Researcher: The target is a DUF192 domain-containing protein from a Chloroflexaceae bacterium: MPVPSLRSSPVPTSVPTPTLAPTPAVPNVLPVIPITIGDHTLQAEVVSTFATRAQGLMYREELAADQGMLFVFADDQLRNFWMRNTRIPLSIAYLDADQRIINILDMEPFDESLYPSAAPARYALEVNQGWFAERGIVAGDLVELILPDDLVIE

The starting design is a 68-residue minibinder: ESMEERARKIIEKILEDNGNTEVLKKLSKKELIAIFDIAFELFKKKEPKELEKILEAVYKNLGIDGSQ

Co-folded model of the target and the binder:
């Protein structure tokens, strides 16, 4: 079976060019990439537009043990995150443009206070709370990632 | 009037005024959060550019870059 429904037609006439459906502001399926930090690998959903970053992990019931979310920004700025509508206890690592960890914070469910980056950040990586500490991952560590070629970044 | 009703009126005024978000600068955190909740639910269902501008302005006035 092909992955999309593009080729499931039983009609043997011409093959139509599929018409792209409008993409919703927060798509049902996000890109997923592997992220490697030292000997440790996780699978991260990628959020790179205002809409997808604003939703983040809100309302999620769980995050699998080796899953995370990578926030991608178009520029380097001091960042603040919050935990409104977020029930999963998380840790966040802010990354600079060279993909090095600036600082790591533990974030409490539903906390509306701001969790700041210590320096201008290009990325933020969210994982289950404790995931970094359990693996000895600290500020300065390199986070190896390759973004999809066709990623829209806002 | 309730916070929700007030927030809906502010959203409607911004939309009627071509996305002018200047009113947000004078609002409390509680009012900004109420506007975020309503505007984000509407934005998820539709992609009007004015709603996105409201959400971006709310984030700016709250000092937030990401929600998780």
């Amino acid at each position: 079976m092909p992955v999309p429904s593009l080729r499931s037609s039983p009609v043997p006439t011409s093959v139509p060019t599929p018409t792209l459906a409008p993409t919703p502001a927060v798509p049902n399926v996000l890109p997923v990439i592997p992220i490697t930090i030292g000997d440790h690998t996780l699978q991260a959903e990628v959020v790179s537009t205002f809409a997808t970053r604003a939703q983040g992990l809100m309302y999620r019931e769980e995050l699998a043990a080796d899953q995370g979310m990578l926030f991608v920004f178009a520029d380097d700025q001091l960042r603040n995150f919050w935990m409104r509508n977020t029930r999963i206890p998380l840790s966040i690592a802010y990354l600079d443009a060279d993909q090095r960890i600036i600082n790591i914070l533990d974030m409490e469910p539903f906390d509306e206070s701001l969790y700041p980056s210590a320096a201008p950040a290009r990325y933020a990586l969210e994982v289950n709370q404790g995931w970094f500490a359990e693996r000895g991952i600290v500020a300065g560590d390199l986070v190896e990632l390759i973004l999809p070629d066709d990623l829209v970044i806002e | 009037e309730s916070m929700e009703e007030r927030a809906r009126k502010i959203i409607e005024k911004i939309l009627e005024d071509n996305g002018n978000t200047e009113v947000l600068k004078k609002l409390s955190k509680k009012e900004l959060i109420a506007i975020f909740d309503i505007a984000f639910e509407l934005f998820k269902k539709k992609e009007p550019k004015e709603l996105e501008k409201i959400l971006e302005a709310v984030y700016k006035n709250l000092g937030i870059d990401g929600s998780q």

Where do they meet?

Modeller: Binder helix 3 lies across target Ala25, Ala54, Met58, Trp82 and Arg84, and helix 4 covers target Phe50. The binder's C-terminal tail follows the target loop from Arg79 to Thr86. Every structure and binding outcome here comes from computation, with no measurement behind it.

Researcher: With the starting design as the parent, what does E47D do?

Modeller: It ranks about the same. Binder loop residue Glu47 touches target Pro24 and Ala25 and hydrogen-bonds to the latter's backbone. The shorter aspartate keeps only the Ala25 packing, so that bond seems dispensable.

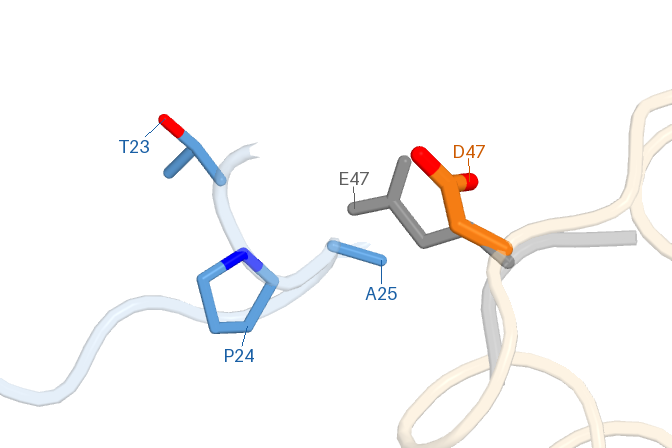
E47D, old side chain gray and new orange, beside target Thr23, Pro24 and Ala25 in blue. Only one of the repeated predictions is pictured each time, with dashes for its possible hydrogen bonds; the text goes by what most predictions agree on, which may be fewer bonds.

Researcher: And E56Y+L62K?

Modeller: This design is predicted to bind far more weakly. In the parent's helix 4, Glu56 rests on target Phe50 and Leu62 on target Trp82. No reliable pose emerges afterward. Charging a hydrophobic contact may be costly, but neither edit is isolated.

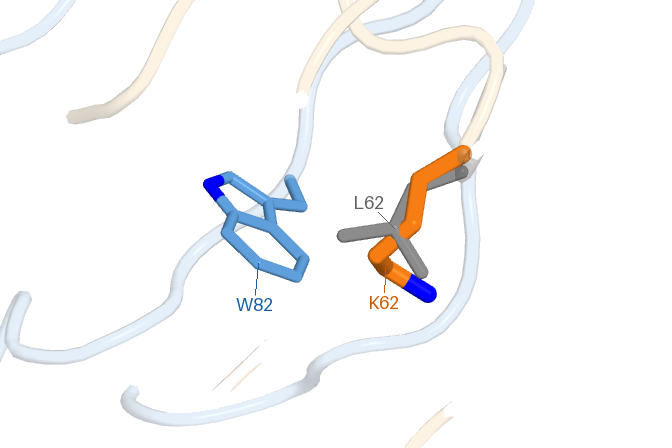
L62K beside target Trp82.

Researcher: What about D37G+F43M?

Modeller: It ranks lower. On helix 3, the parent's Asp37 forms a salt bridge with target Arg84, while Phe43 covers target Ala25 and Ala51. The new pose is uncertain. Glycine cannot make that bridge and may loosen the helix, though either edit could be responsible.

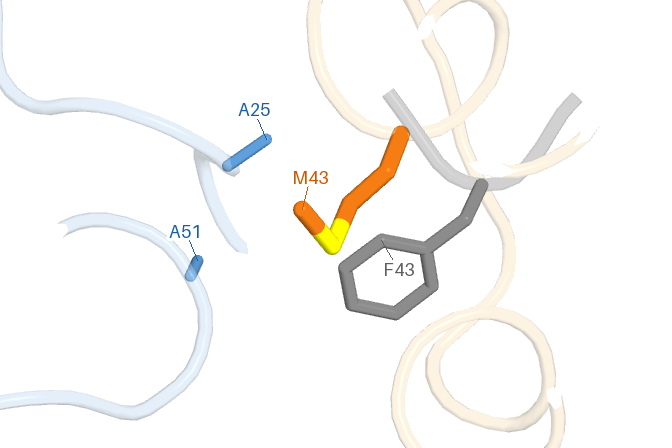
F43M near target Ala25 and Ala51.

Researcher: How does E56A fare?

Modeller: Predicted binding is essentially unchanged. Alanine touches target Phe50 as glutamate does, suggesting this contact needs no negative charge.

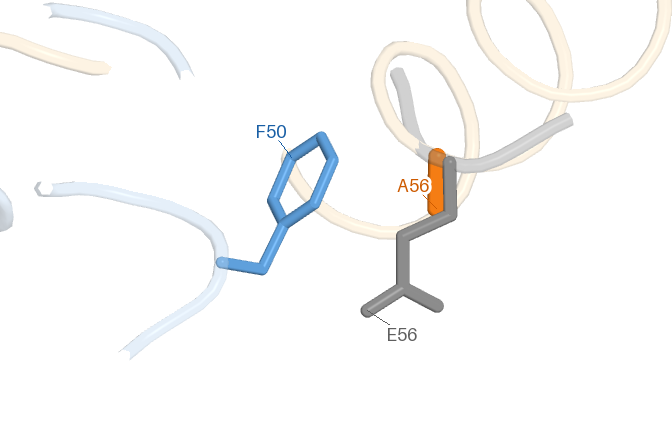
E56A beside target Phe50.

Researcher: And L55K+E56K?

Modeller: The pair is predicted to weaken binding. Both parent residues lean on target Phe50, and the edited binder cannot be placed with confidence. Lysine may replace leucine poorly against an aromatic ring, but the two effects are entangled.

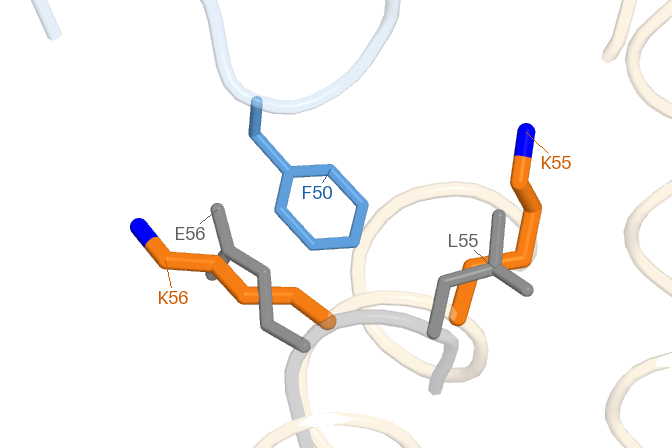
L55K+E56K around target Phe50.

Researcher: What happens with E47V+I64M?

Modeller: It ranks level with the parent. Valine gives up target Pro24 and Ala25, while methionine in the tail retains isoleucine's contacts with target Trp82 and Leu114. Elsewhere, packing is gained on target Val26 and Glu112 and reduced on Ala54 and Phe73, perhaps balancing out.

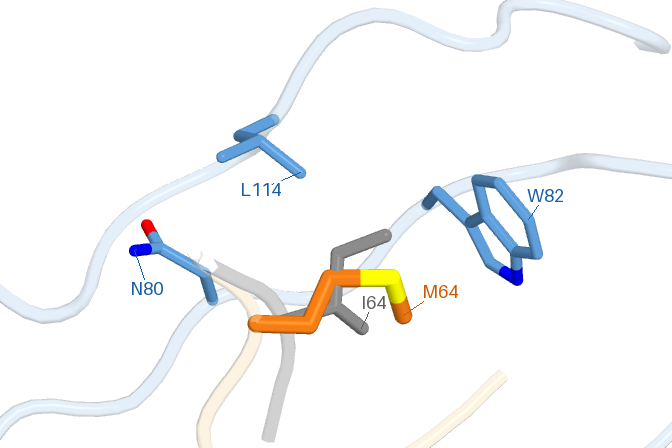
I64M near target Trp82 and Leu114, with the old binder laid onto the new pose.

Researcher: And F36L+Q68M?

Modeller: The ranking hardly moves. On helix 3, the smaller leucine keeps target Trp82 but loses Met58. At the binder's tip, methionine trades target Phe81 for the similarly hydrophobic Leu57, Met69 and Leu90, retaining the backbone hydrogen bond to target Thr86.

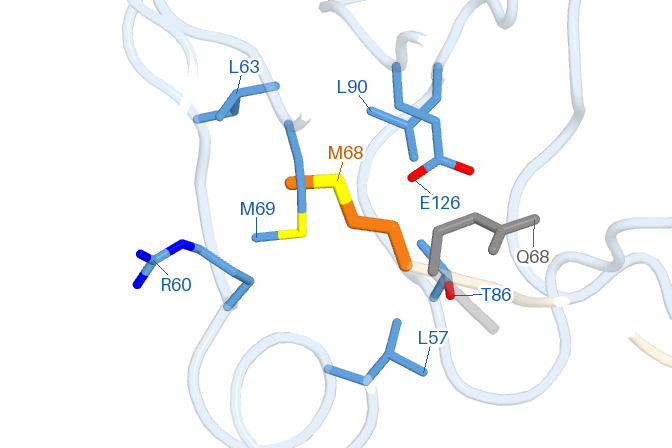
Q68M among target Leu57, Met69, Thr86, Leu90 and Glu126.

Researcher: What does I33V+Y59W do?

Modeller: It outperforms the parent in silico and takes its place. Binder Val33 still touches target Trp82 and Arg84. Binder Trp59 keeps target Phe50 and Ala54, losing tyrosine's hydrogen bond to the Ala54 backbone. Its broader ring may cover this nonpolar patch better, but the contacts do not single out either edit.

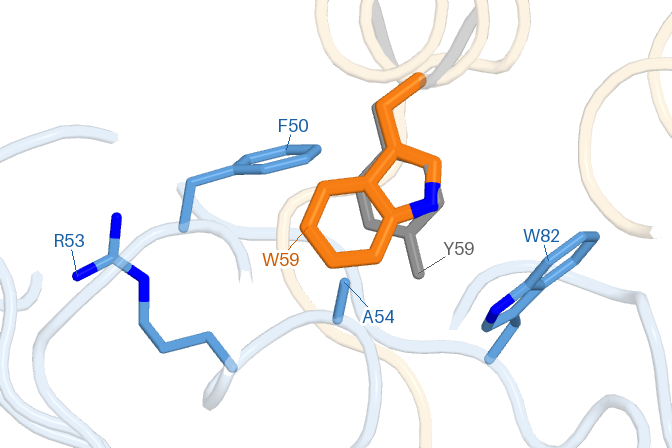
Y59W near target Phe50, Arg53, Ala54 and Trp82.

Researcher: How about F40L+E41D?

Modeller: That design underperforms in silico. Binder Phe40, on helix 3, spans target Ala54, Gln55 and Met58, whereas leucine only grazes Met58. Binder Glu41 merely brushes target Tyr59, and aspartate makes no lasting contact. Lost packing at position 40 seems the likelier cause.

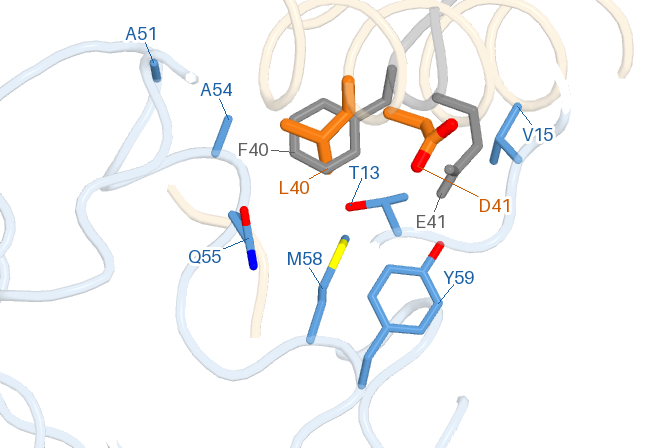
F40L+E41D near target Ala54, Gln55, Met58 and Tyr59.

Researcher: And W59M+S67A?

Modeller: Predicted binding stays about level, so the parent stands. Methionine still covers target Phe50 and Ala54, suggesting a ring is optional. In the tail, alanine loses serine's hydrogen bond to target Trp82 but gains a backbone bond to target Arg53.

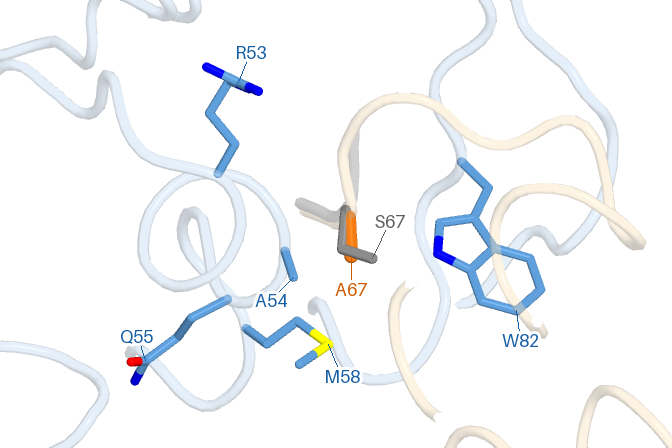
S67A near target Arg53, Ala54, Met58 and Trp82.

Researcher: What about D37Y?

Modeller: It is predicted to weaken binding sharply. The parent's Asp37 pairs with target Arg84 and hydrogen-bonds to target Asn85. Tyrosine yields no trustworthy pose. Lost charge, added bulk or both could explain this.

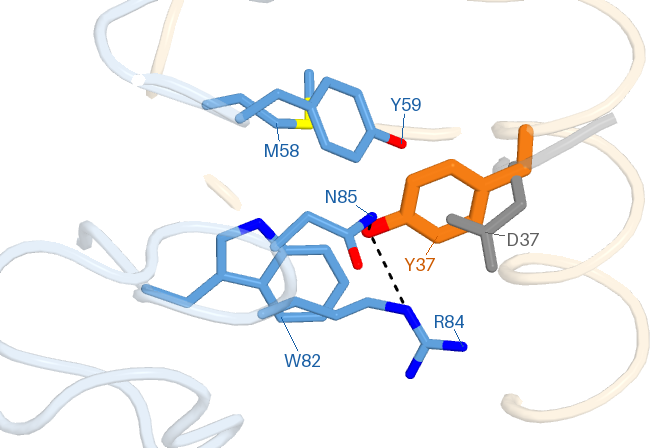
D37Y near target Trp82, Arg84 and Asn85.

Researcher: And F40M?

Modeller: It ranks alongside the parent. Methionine loses target Met58 but holds Ala54 and Gln55. Its long, flexible chain may reach a surface that branched leucine misses.

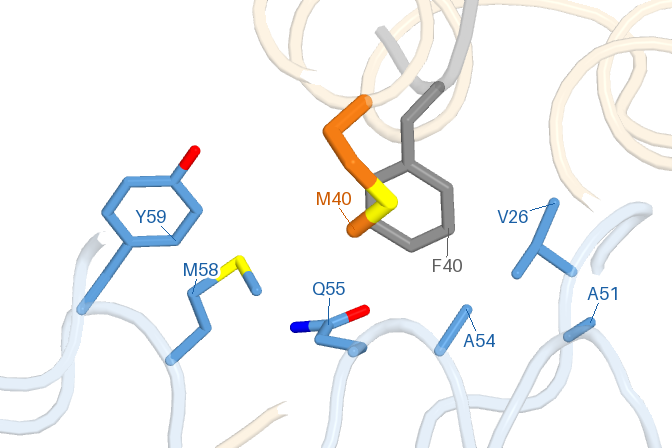
F40M near target Ala54, Gln55 and Met58.

Researcher: How does G66I+Q68F do?

Modeller: The ranking is much the same, although the pose shifts. Binder Ile66 exchanges glycine's backbone bonds to target Asn80 and Trp82 for contacts with Arg53, Phe71 and Phe81. Binder Phe68 leaves glutamine's site by target Glu126 and scarcely engages. The salt bridge from binder Asp65 to target Arg79 also goes, so the new packing may only offset the losses.

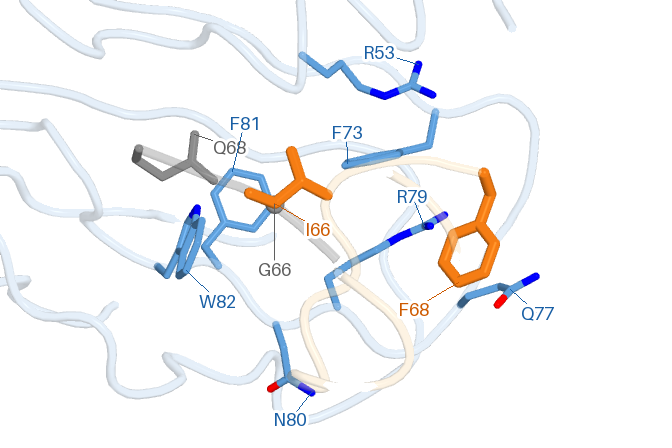
G66I+Q68F near target Arg53, Arg79, Phe81 and Trp82, with the old binder laid onto the new pose.

Researcher: And D65N?

Modeller: This design is predicted to bind more tightly and becomes the parent. In the tail, asparagine gives up aspartate's salt bridge with target Arg79 but still lies against that residue and keeps the backbone pairing with target Asn80. It adds hydrogen bonds to target Gln77 and the Leu78 backbone. An amide can donate hydrogen bonds where a carboxylate cannot, which may suit this loop, though contacts elsewhere also change.

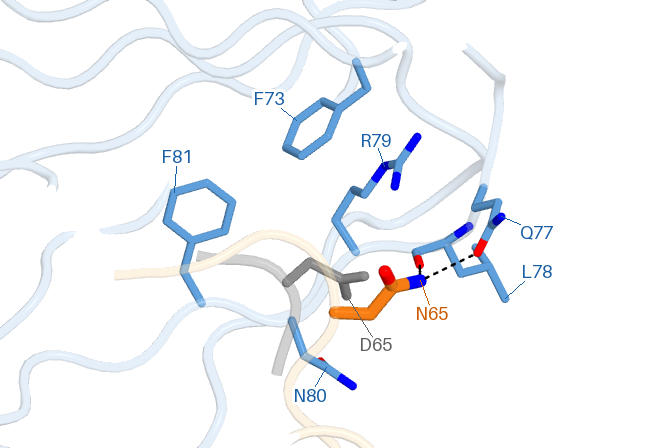
D65N beside target Gln77, Leu78, Arg79 and Asn80.

Researcher: What does E56K+S67G do?

Modeller: The pair is predicted to strengthen binding, and both edits join the parent. Lysine keeps the contact with target Phe50, pointing to L55K as the likelier problem earlier. Glycine loses serine's hydrogen bonds to the backbone of target Arg53 and Ala54 and only skims the surface, while binder Gln68 gains packing on target Thr86. A more flexible tail might help, but neither edit can take sole credit.

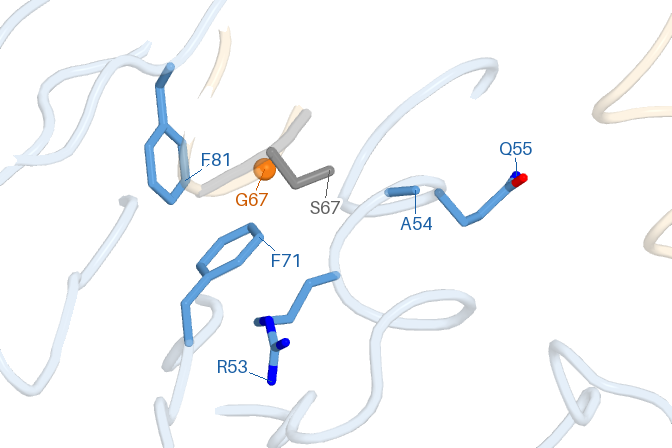
S67G near target Arg53, Ala54, Phe71 and Phe81.

Researcher: And Q68N?

Modeller: Expected binding changes little. The shorter amide loses glutamine's hydrogen bond to target Glu126 and finds target Thr86 and the Arg84 backbone instead, apparently an even trade.

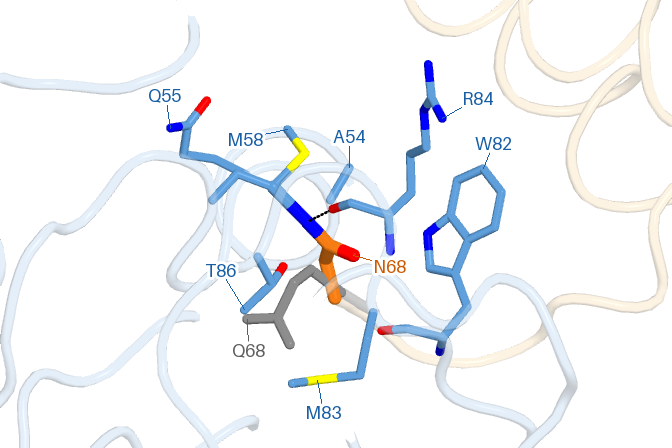
Q68N near target Met58, Trp82, Arg84 and Thr86.

Researcher: What about E47P?

Modeller: It ranks lower. Proline keeps packing on target Ala25 but loses the backbone hydrogen bond and the Pro24 contact, and binder Asn65 loses packing on target Arg79. Aspartate and valine shed the same local contacts in earlier designs without penalty, so proline's constraint on the loop is a more plausible cause.

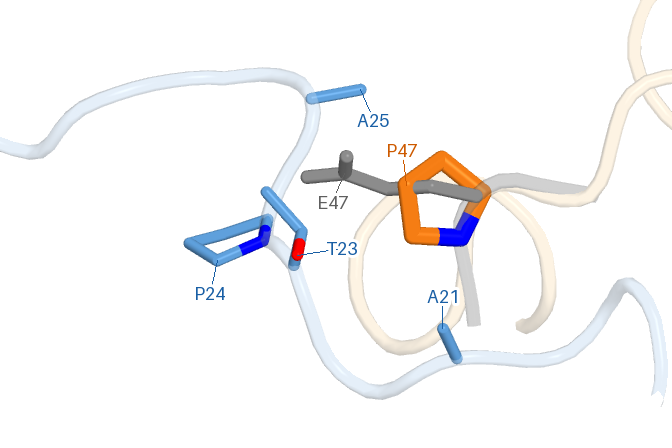
E47P beside target Thr23, Pro24 and Ala25.

Researcher: Which design is best overall?

Modeller: The one carrying I33V+E56K+Y59W+D65N+S67G, which ranks far higher than the start and has a confidently predicted interface: ESMEERARKIIEKILEDNGNTEVLKKLSKKELVAIFDIAFELFKKKEPKELEKILKAVWKNLGINGGQ

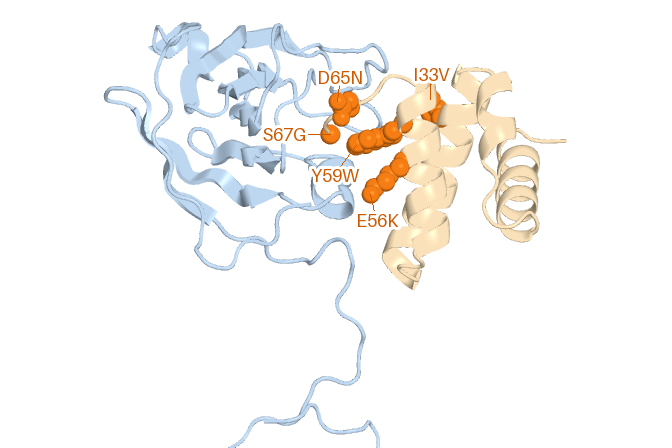
The final complex, target pale blue and binder pale orange, with side chains that differ from the start as orange spheres.

Researcher: What does this target want from a binder?

Modeller: On helix 3, the predictions favor aspartate at binder position 37, facing target Arg84 and Asn85, amid hydrophobic side chains at 33, 36, 40 and 43. Position 40 seems to need the reach of phenylalanine or methionine.

On helix 4, they favor nonpolar cover for the target's aromatic rings: binder Leu55 and a large residue at 59 on target Phe50, and binder Leu62 on target Trp82. Position 56 accepts glutamate, alanine or lysine.

In the tail, they favor asparagine at 65, bonding along target Gln77 to Asn80, and possibly glycine at 67, while 68 is permissive.

They argue against tyrosine at 37 and proline at 47. Glycine at 37, leucine at 40 and lysine at 55 or 62 also look worth avoiding, though that evidence comes only from paired edits.